Interviewer: An aspartate on a strand of the target faces arginine, lysine and serine from a nanobody. The target is an IPT/TIG domain-containing protein from Rubrobacteraceae, possibly just one domain of it.

Its sequence is: MSRRRRRRGPGSAKGRNRGGPRRRILITSASPTGEVKGPGTTIQAFVEAMDGSYLSRHDIDVYLDGQDMRFSYGRSSGRLTCSTGSLSSGTHTVEVEAYTEDDNGNSKTGRKRWTFMIKK

The nanobody starts as: ELQLVESGGGLVQAGGSLTVSCAASGDISILLRMGWSRQAPGKERELVAEIYRNGDLYYADTVKGRFTISRDNAKNTLYLQMNSLKPEDTAMYYCAAKEREGGSFSITHWGQGTQVTVSG

The two are predicted to dock like this:
Amino acid sequence: MSRRRRRRGPGSAKGRNRGGPRRRILITSASPTGEVKGPGTTIQAFVEAMDGSYLSRHDIDVYLDGQDMRFSYGRSSGRLTCSTGSLSSGTHTVEVEAYTEDDNGNSKTGRKRWTFMIKK
Amino acid sequence: ELQLVESGGGLVQAGGSLTVSCAASGDISILLRMGWSRQAPGKERELVAEIYRNGDLYYADTVKGRFTISRDNAKNTLYLQMNSLKPEDTAMYYCAAKEREGGSFSITHWGQGTQVTVSG
Repeated sequence: MSRRRRRRGPGSAKGRNRGGPRRRILITSASPTGEVKGPGTTIQAFVEAMDGSYLSRHDIDVYLDGQDMRFSYGRSSGRLTCSTGSLSSGTHTVEVEAYTEDDNGNSKTGRKRWTFMIKK
Repeated sequence: ELQLVESGGGLVQAGGSLTVSCAASGDISILLRMGWSRQAPGKERELVAEIYRNGDLYYADTVKGRFTISRDNAKNTLYLQMNSLKPEDTAMYYCAAKEREGGSFSITHWGQGTQVTVSG
């Protein structure tokens, strides 16, 4: 099957004709996932495109309880880390999202949400 | 659509200072983050500095202590104050802003760039 898609620039993901094979970005080894002795933690995950291409920080967002968080990302390792600072006791929700495009303009996406609990 | 226009680039002698600005066409107080990247001829674009919605800052190691990122939400303007400039800082400087569109993945807006040239 020949590829007919043209490369698209950033921000064109909402087009009706962005068909073709879906590309996945995997978010794996998410931590912490359970009880954490406070006062904070380091959120970790691996964020990697299925097609083996590299991602950059501009492709990734980290949210903690709905608030965007500063994070570090190793392009070659795929490792994401995010220090939380001090958190309140109780359940906290992490969401990691990733979006970019391949050379043909097809979207590559991933999204993972998980929780952990701070016990002080 | 959010537009970003950089200004303030120019020729400066090594050891000198320069401030570049980025005017946004919309409300920057609601953006996830804004930042500056630079690209020298023959090199990959590199992240220089970022400011997050909550005010957290990031600086590349090569500019720490010399560069200061700031914003003025009332004027919808992002700044990069560059001190102790070196010839290695010569590059096209790009403003970027990351926006989360209604329940979808975020997108990155880029300006056209402003040239900074540091002569020894």

How do they meet?

Designer: Every structure and verdict on binding here comes from prediction, not measurement. Numbering runs sequentially along each chain, making that aspartate Asp61. The binder's Arg33 in CDR1 and Lys98 in CDR3 form salt bridges with it, and Ser106 adds a hydrogen bond. CDR2 lies against target Arg57, Met69 and Arg70, while binder Phe105 rests on strands around target Tyr99. Each mutant is compared with the parent sequence, the best design so far.

Interviewer: Do Y52Q, K98L, S104R and T108L together weaken binding?

Designer: Yes, predicted binding falls sharply. In the parent sequence, Tyr52 hydrogen-bonds to target Arg57 and Lys98 pairs with target Asp61, while Ser104 and Thr108 only graze the surface. The mutant has no reliable placement, and no single edit can be blamed.

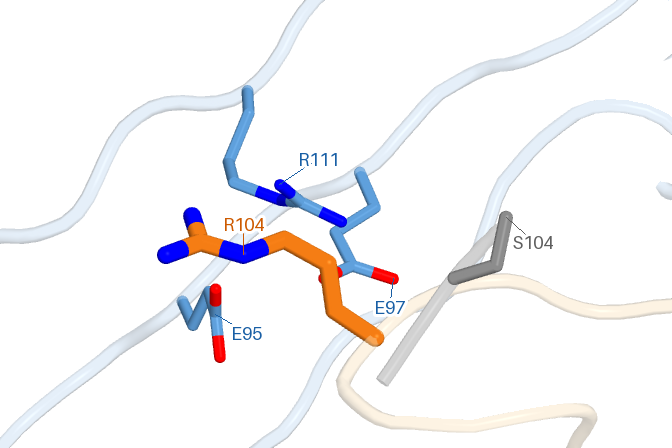
S104R overlaid on the parent pose, with the old side chain gray, the new one orange, and target Glu95, Glu97 and Arg111 blue. In every panel, a dashed line is a polar contact in that particular model; the description keeps to bonds found in a majority of the models.

Interviewer: Is binding diminished in the R100K mutant?

Designer: No, it is predicted to be enhanced, and R100K joins the parent sequence. Like arginine, lysine lies against target Tyr63 and pairs with Glu97, close to the target's like-charged Arg111. It loses the salt bridge to target Glu95, so the contacts don't explain the gain.

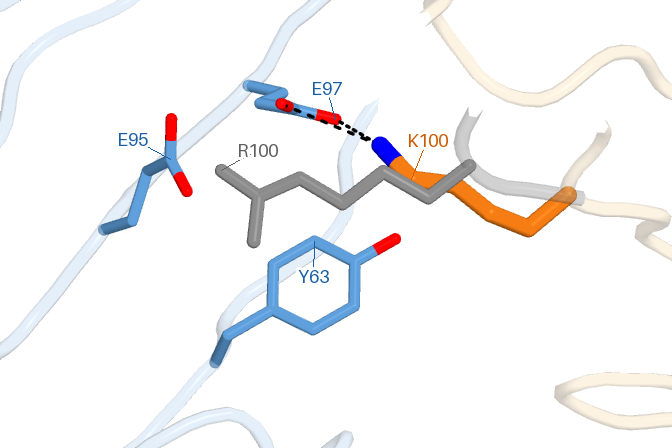
R100K beside target Tyr63, Glu95 and Glu97.

Interviewer: Does K98Y weaken or strengthen the binder's grip?

Designer: It greatly weakens the predicted grip. Lysine pairs with target Asp61 and hydrogen-bonds to the backbone of His58. Tyrosine is bulky and neutral, which may be why no convincing complex emerges.

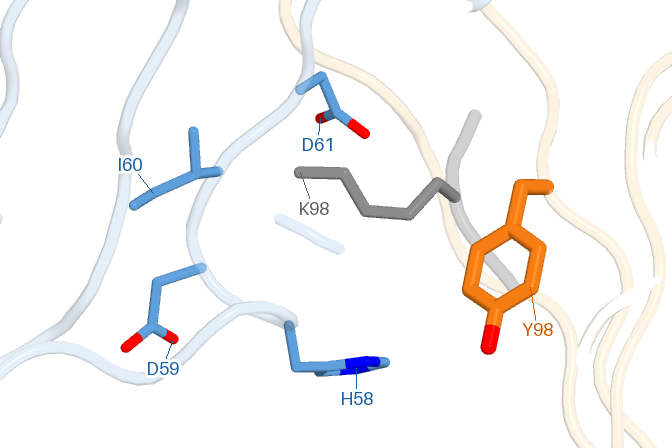
K98Y beside target His58 through Asp61.

Interviewer: Does G103D weaken binding?

Designer: No, computed binding looks unaffected, and the parent sequence keeps glycine. Either residue hydrogen-bonds to target Arg111 through its own backbone, so the side chain probably matters little.

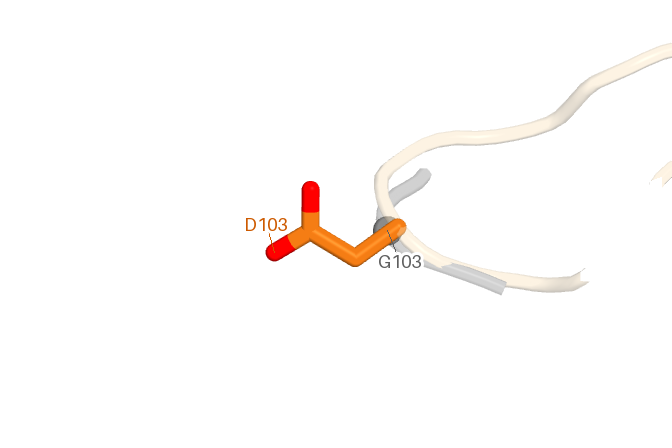
G103D, with no target residue near enough to draw.

Interviewer: Is binding diminished with F105L?

Designer: Yes, severely in the prediction, with no dependable pose. The phenylalanine ring spreads over target Pro10, Glu97 through Tyr99, and Thr109 through Arg111. Leucine is also hydrophobic, but presumably cannot replace that broad, flat face.

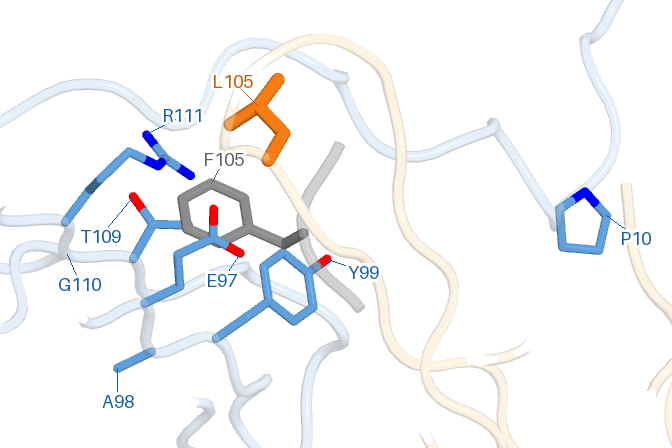
F105L among target Pro10, Glu97 through Tyr99, and Thr109 through Arg111.

Interviewer: Does K98R loosen or tighten the grip?

Designer: It loosens the modelled grip greatly. Arginine keeps the bonds to target Asp61 and His58 and even reaches the backbone of Asp59, while binder Phe105 loses touch with target Ala98. The contacts hardly explain so large a drop; perhaps the larger charged group fits poorly.

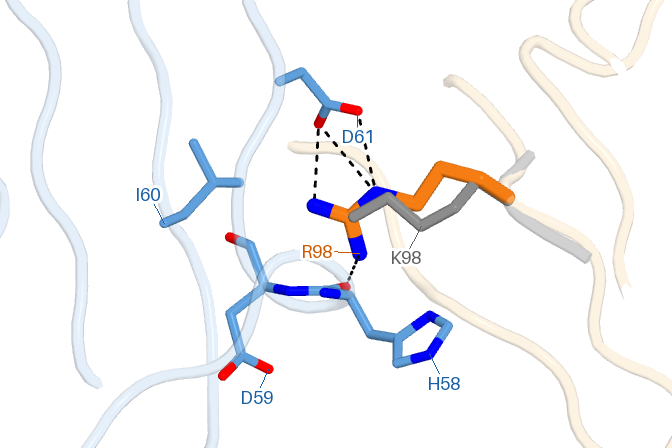
K98R beside target His58 through Asp61.

Interviewer: Does Y58N weaken binding?

Designer: Yes, it is predicted to. This CDR2 tyrosine only brushes target Arg57, and asparagine settles against Arg70 instead. The cost may be indirect: binder Arg33 loses its bond to target Arg57's backbone, binder Arg53 its salt bridge to target Asp68, and binder Asp56 its contact with target Arg70.

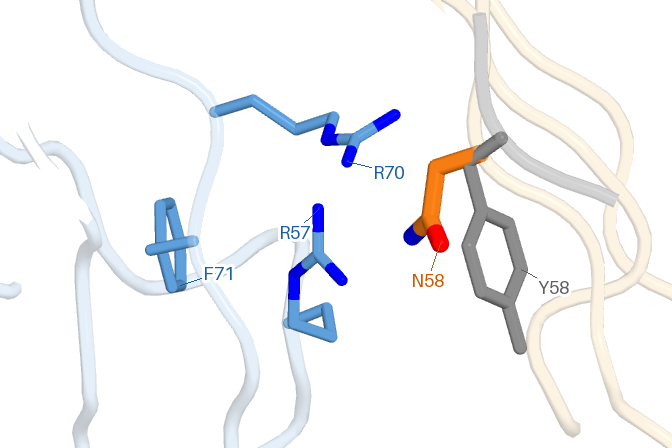
Y58N near target Arg57, Arg70 and Phe71.

Interviewer: Is binding diminished in the F105R mutant?

Designer: Yes, predicted binding is far poorer, and the binder's placement becomes uncertain. A flexible, charged chain probably covers the strands less well than the ring, and target Arg111 may repel it.

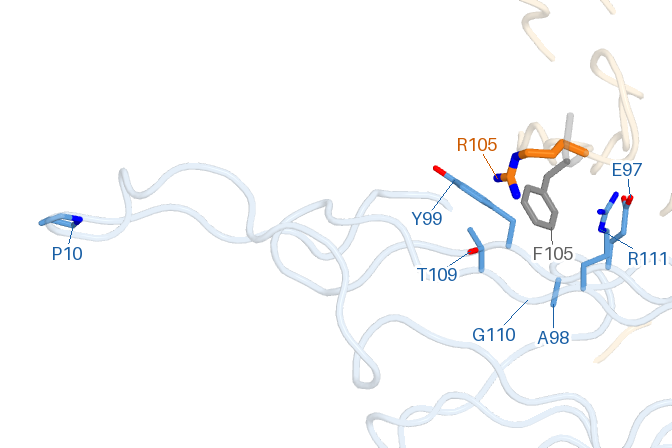
F105R near target Glu97, Tyr99 and Arg111.

Interviewer: Does R33N weaken or strengthen the grip?

Designer: It weakens the computed grip drastically, leaving no trustworthy pose. Arginine pairs with target Asp61, hydrogen-bonds to the backbones of Arg57 and Ile60, and touches Phe71. Asparagine lacks the charge and seems too short to span them.

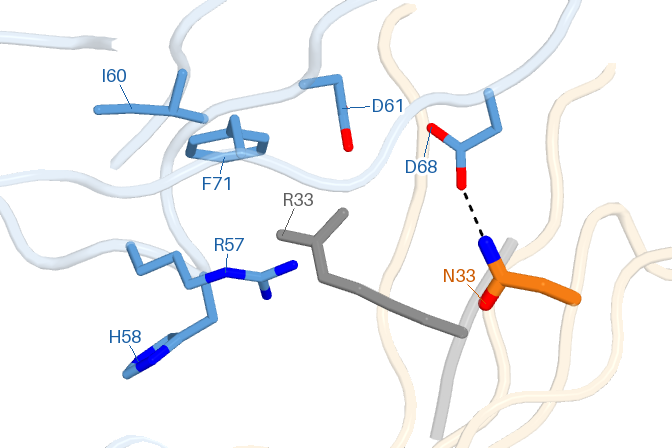
R33N near target Arg57, Ile60, Asp61 and Phe71.

Interviewer: Does R53Y weaken binding?

Designer: Yes, by a wide predicted margin. This CDR2 arginine forms a salt bridge with target Asp68, whereas tyrosine finds no lasting partner. Binder Arg33 and Tyr52 pick up contacts with that aspartate, apparently without compensating, while binder Leu32 loses it.

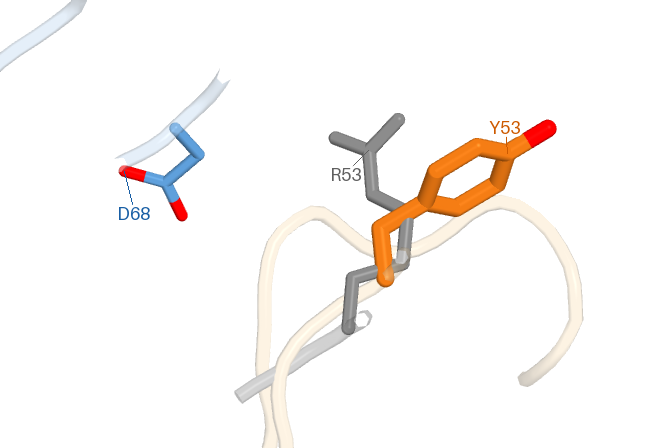
R53Y beside target Asp68.

Interviewer: Is binding diminished with K98Q?

Designer: Yes, heavily in the prediction, and no pose is reliable. Glutamine could hydrogen-bond, but cannot form lysine's salt bridge to target Asp61. Alongside tyrosine and arginine, it suggests this position needs both lysine's charge and its shape.

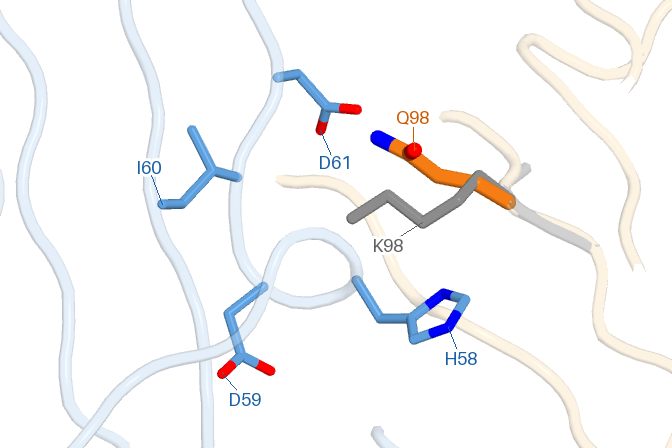
K98Q overlaid on the parent pose, beside target His58 through Asp61.

Interviewer: Does T108V loosen or tighten the grip?

Designer: It tightens the predicted grip, so the parent sequence now carries R100K and T108V. Threonine hydrogen-bonds to the backbone of target His58; the similarly sized valine rests against that residue instead. Nonpolar contact may suit this spot, though the pose also shifts.

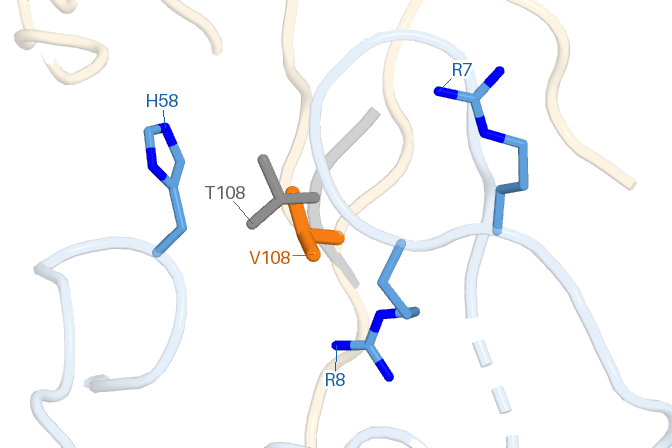
T108V near target Arg7, Arg8 and His58.

Interviewer: Does L32V weaken binding?

Designer: Yes, modelled binding drops. Leucine touches target Tyr63 and Asp68, while the shorter valine reaches only Asp68. Binder Ser106 gains a hydrogen bond to target Tyr63, which apparently doesn't make up the difference.

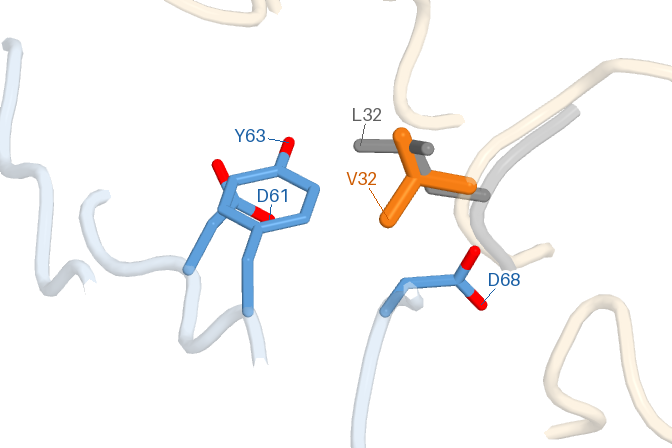
L32V near target Asp61, Tyr63 and Asp68.

Interviewer: Is binding diminished in the R33Y mutant?

Designer: Yes, a steep loss is predicted, with no clear binding arrangement. Tyrosine is large, but its neutral ring is unlikely to reproduce arginine's bonds to target Asp61 and the nearby backbone.

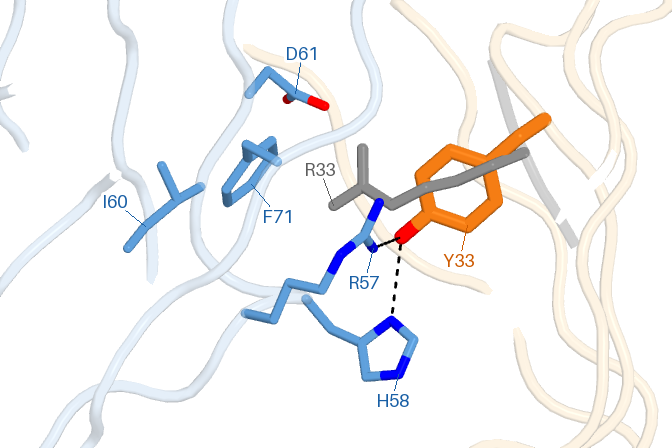
R33Y near target Arg57, Ile60, Asp61 and Phe71.

Interviewer: Does R33Q weaken or strengthen the grip?

Designer: It greatly weakens the expected grip, and the pose is again unresolved. Glutamine reaches farther than asparagine but offers target Asp61 no charge. Arginine's combination of length, charge and hydrogen-bond donors seems to be what counts.

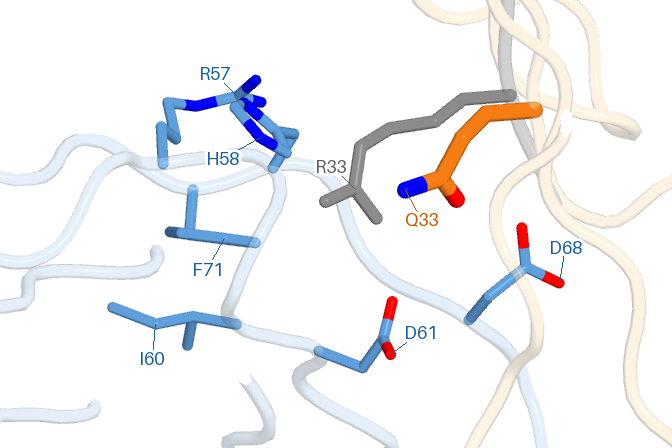
R33Q near target Arg57, Ile60, Asp61 and Asp68.

Interviewer: Does D56G weaken binding?

Designer: Yes, predicted binding is much weaker. Aspartate lies against target Arg70, while glycine holds no stable contact. The binder shifts, and its Ser37 gains a hydrogen bond to target His58. Lost packing or a more flexible CDR2 could be responsible.

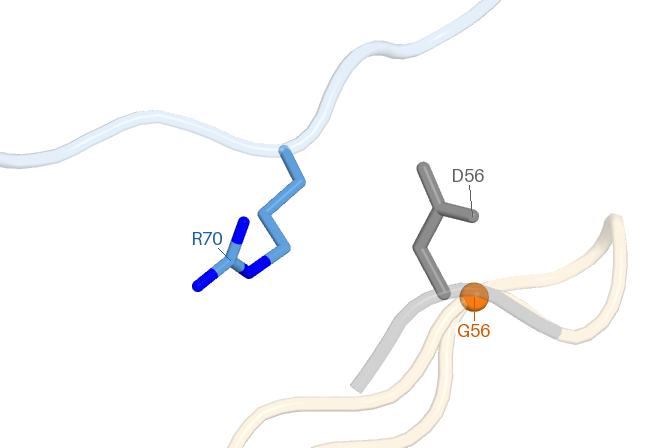
D56G beside target Arg70.

Interviewer: Is binding diminished with S106T?

Designer: Yes, greatly in the prediction, with no credible pose. Serine hydrogen-bonds to target Asp61. Threonine keeps the hydroxyl, so its extra methyl may crowd the site or turn that hydroxyl away.

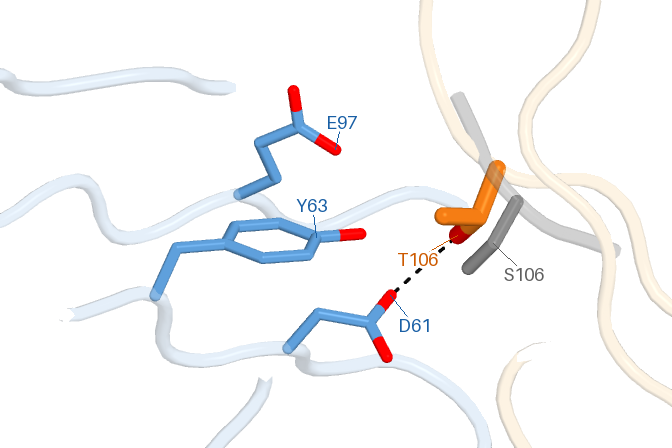
S106T near target Asp61, Tyr63 and Glu97.

Interviewer: Do L32T, E101R, G103D and V108I together weaken or strengthen the grip?

Designer: They strengthen the predicted grip, and all are kept. Binder Thr32 retains leucine's contact with target Asp68 but not Tyr63. Position 101 has no persistent contact before or after. Binder Asp103 makes a backbone hydrogen bond to target Arg111, which glycine only skims in this parent sequence, and Ile108, like valine, meets target His58.

Elsewhere, binder Tyr58 gains contact with target Arg57 and binder Ser106 bonds to target Tyr63, while binder Lys98 loses its packing against His58. No edit can take the credit alone, particularly as G103D by itself makes little difference in an earlier parent sequence.

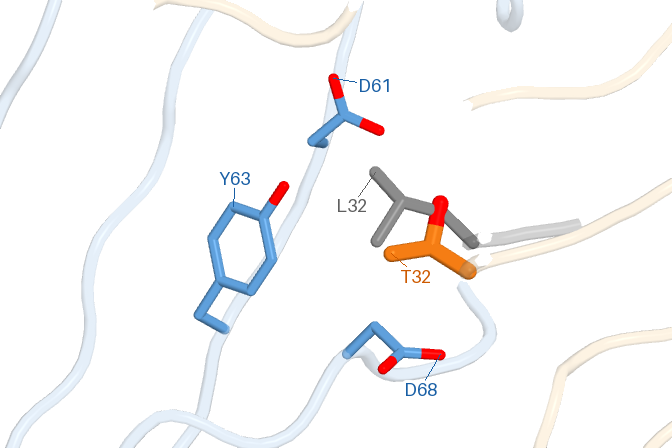
L32T near target Asp61, Tyr63 and Asp68.

Interviewer: Which design comes out best overall?

Designer: That mutant, which differs from the start by L32T, R100K, E101R, G103D and T108I. It is predicted to bind far better than the starting nanobody, with a confidently modelled interface.

Its sequence is: ELQLVESGGGLVQAGGSLTVSCAASGDISILTRMGWSRQAPGKERELVAEIYRNGDLYYADTVKGRFTISRDNAKNTLYLQMNSLKPEDTAMYYCAAKEKRGDSFSIIHWGQGTQVTVSG

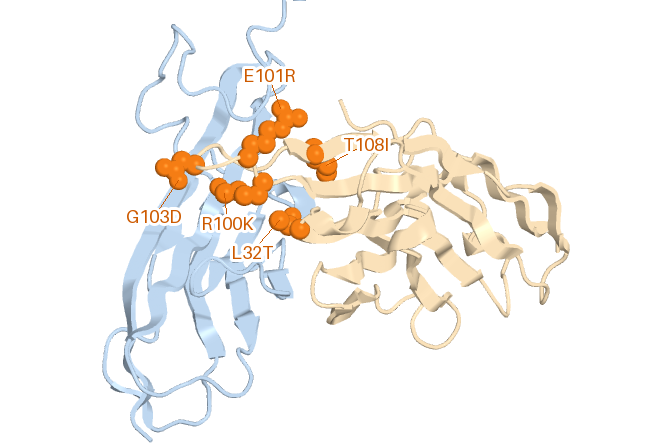
The whole final complex, with the target pale blue, the binder pale orange, and side chains that differ from the start as orange spheres.

Interviewer: What does this target want from a binder?

Designer: The predictions favor a precise polar arrangement around target Asp61: arginine at binder position 33, lysine at 98 and serine at 106. They also favor Phe105's flat ring across the target's strands and, in CDR2, Arg53 opposite target Asp68, Asp56 against target Arg70, and Tyr58 retained.

There is more freedom nearby. The predictions prefer lysine to arginine at binder position 100, facing target Glu97, and a branched nonpolar residue at 108, against target His58, while 103 accepts glycine or aspartate. Valine at 32 is unfavorable, and threonine there is supported only alongside other edits.

Avoid removing the positive charges that face the target's aspartates, and avoid assuming that similar side chains are interchangeable at the core: K98R, F105L and S106T all look conservative, yet each carries a large predicted cost.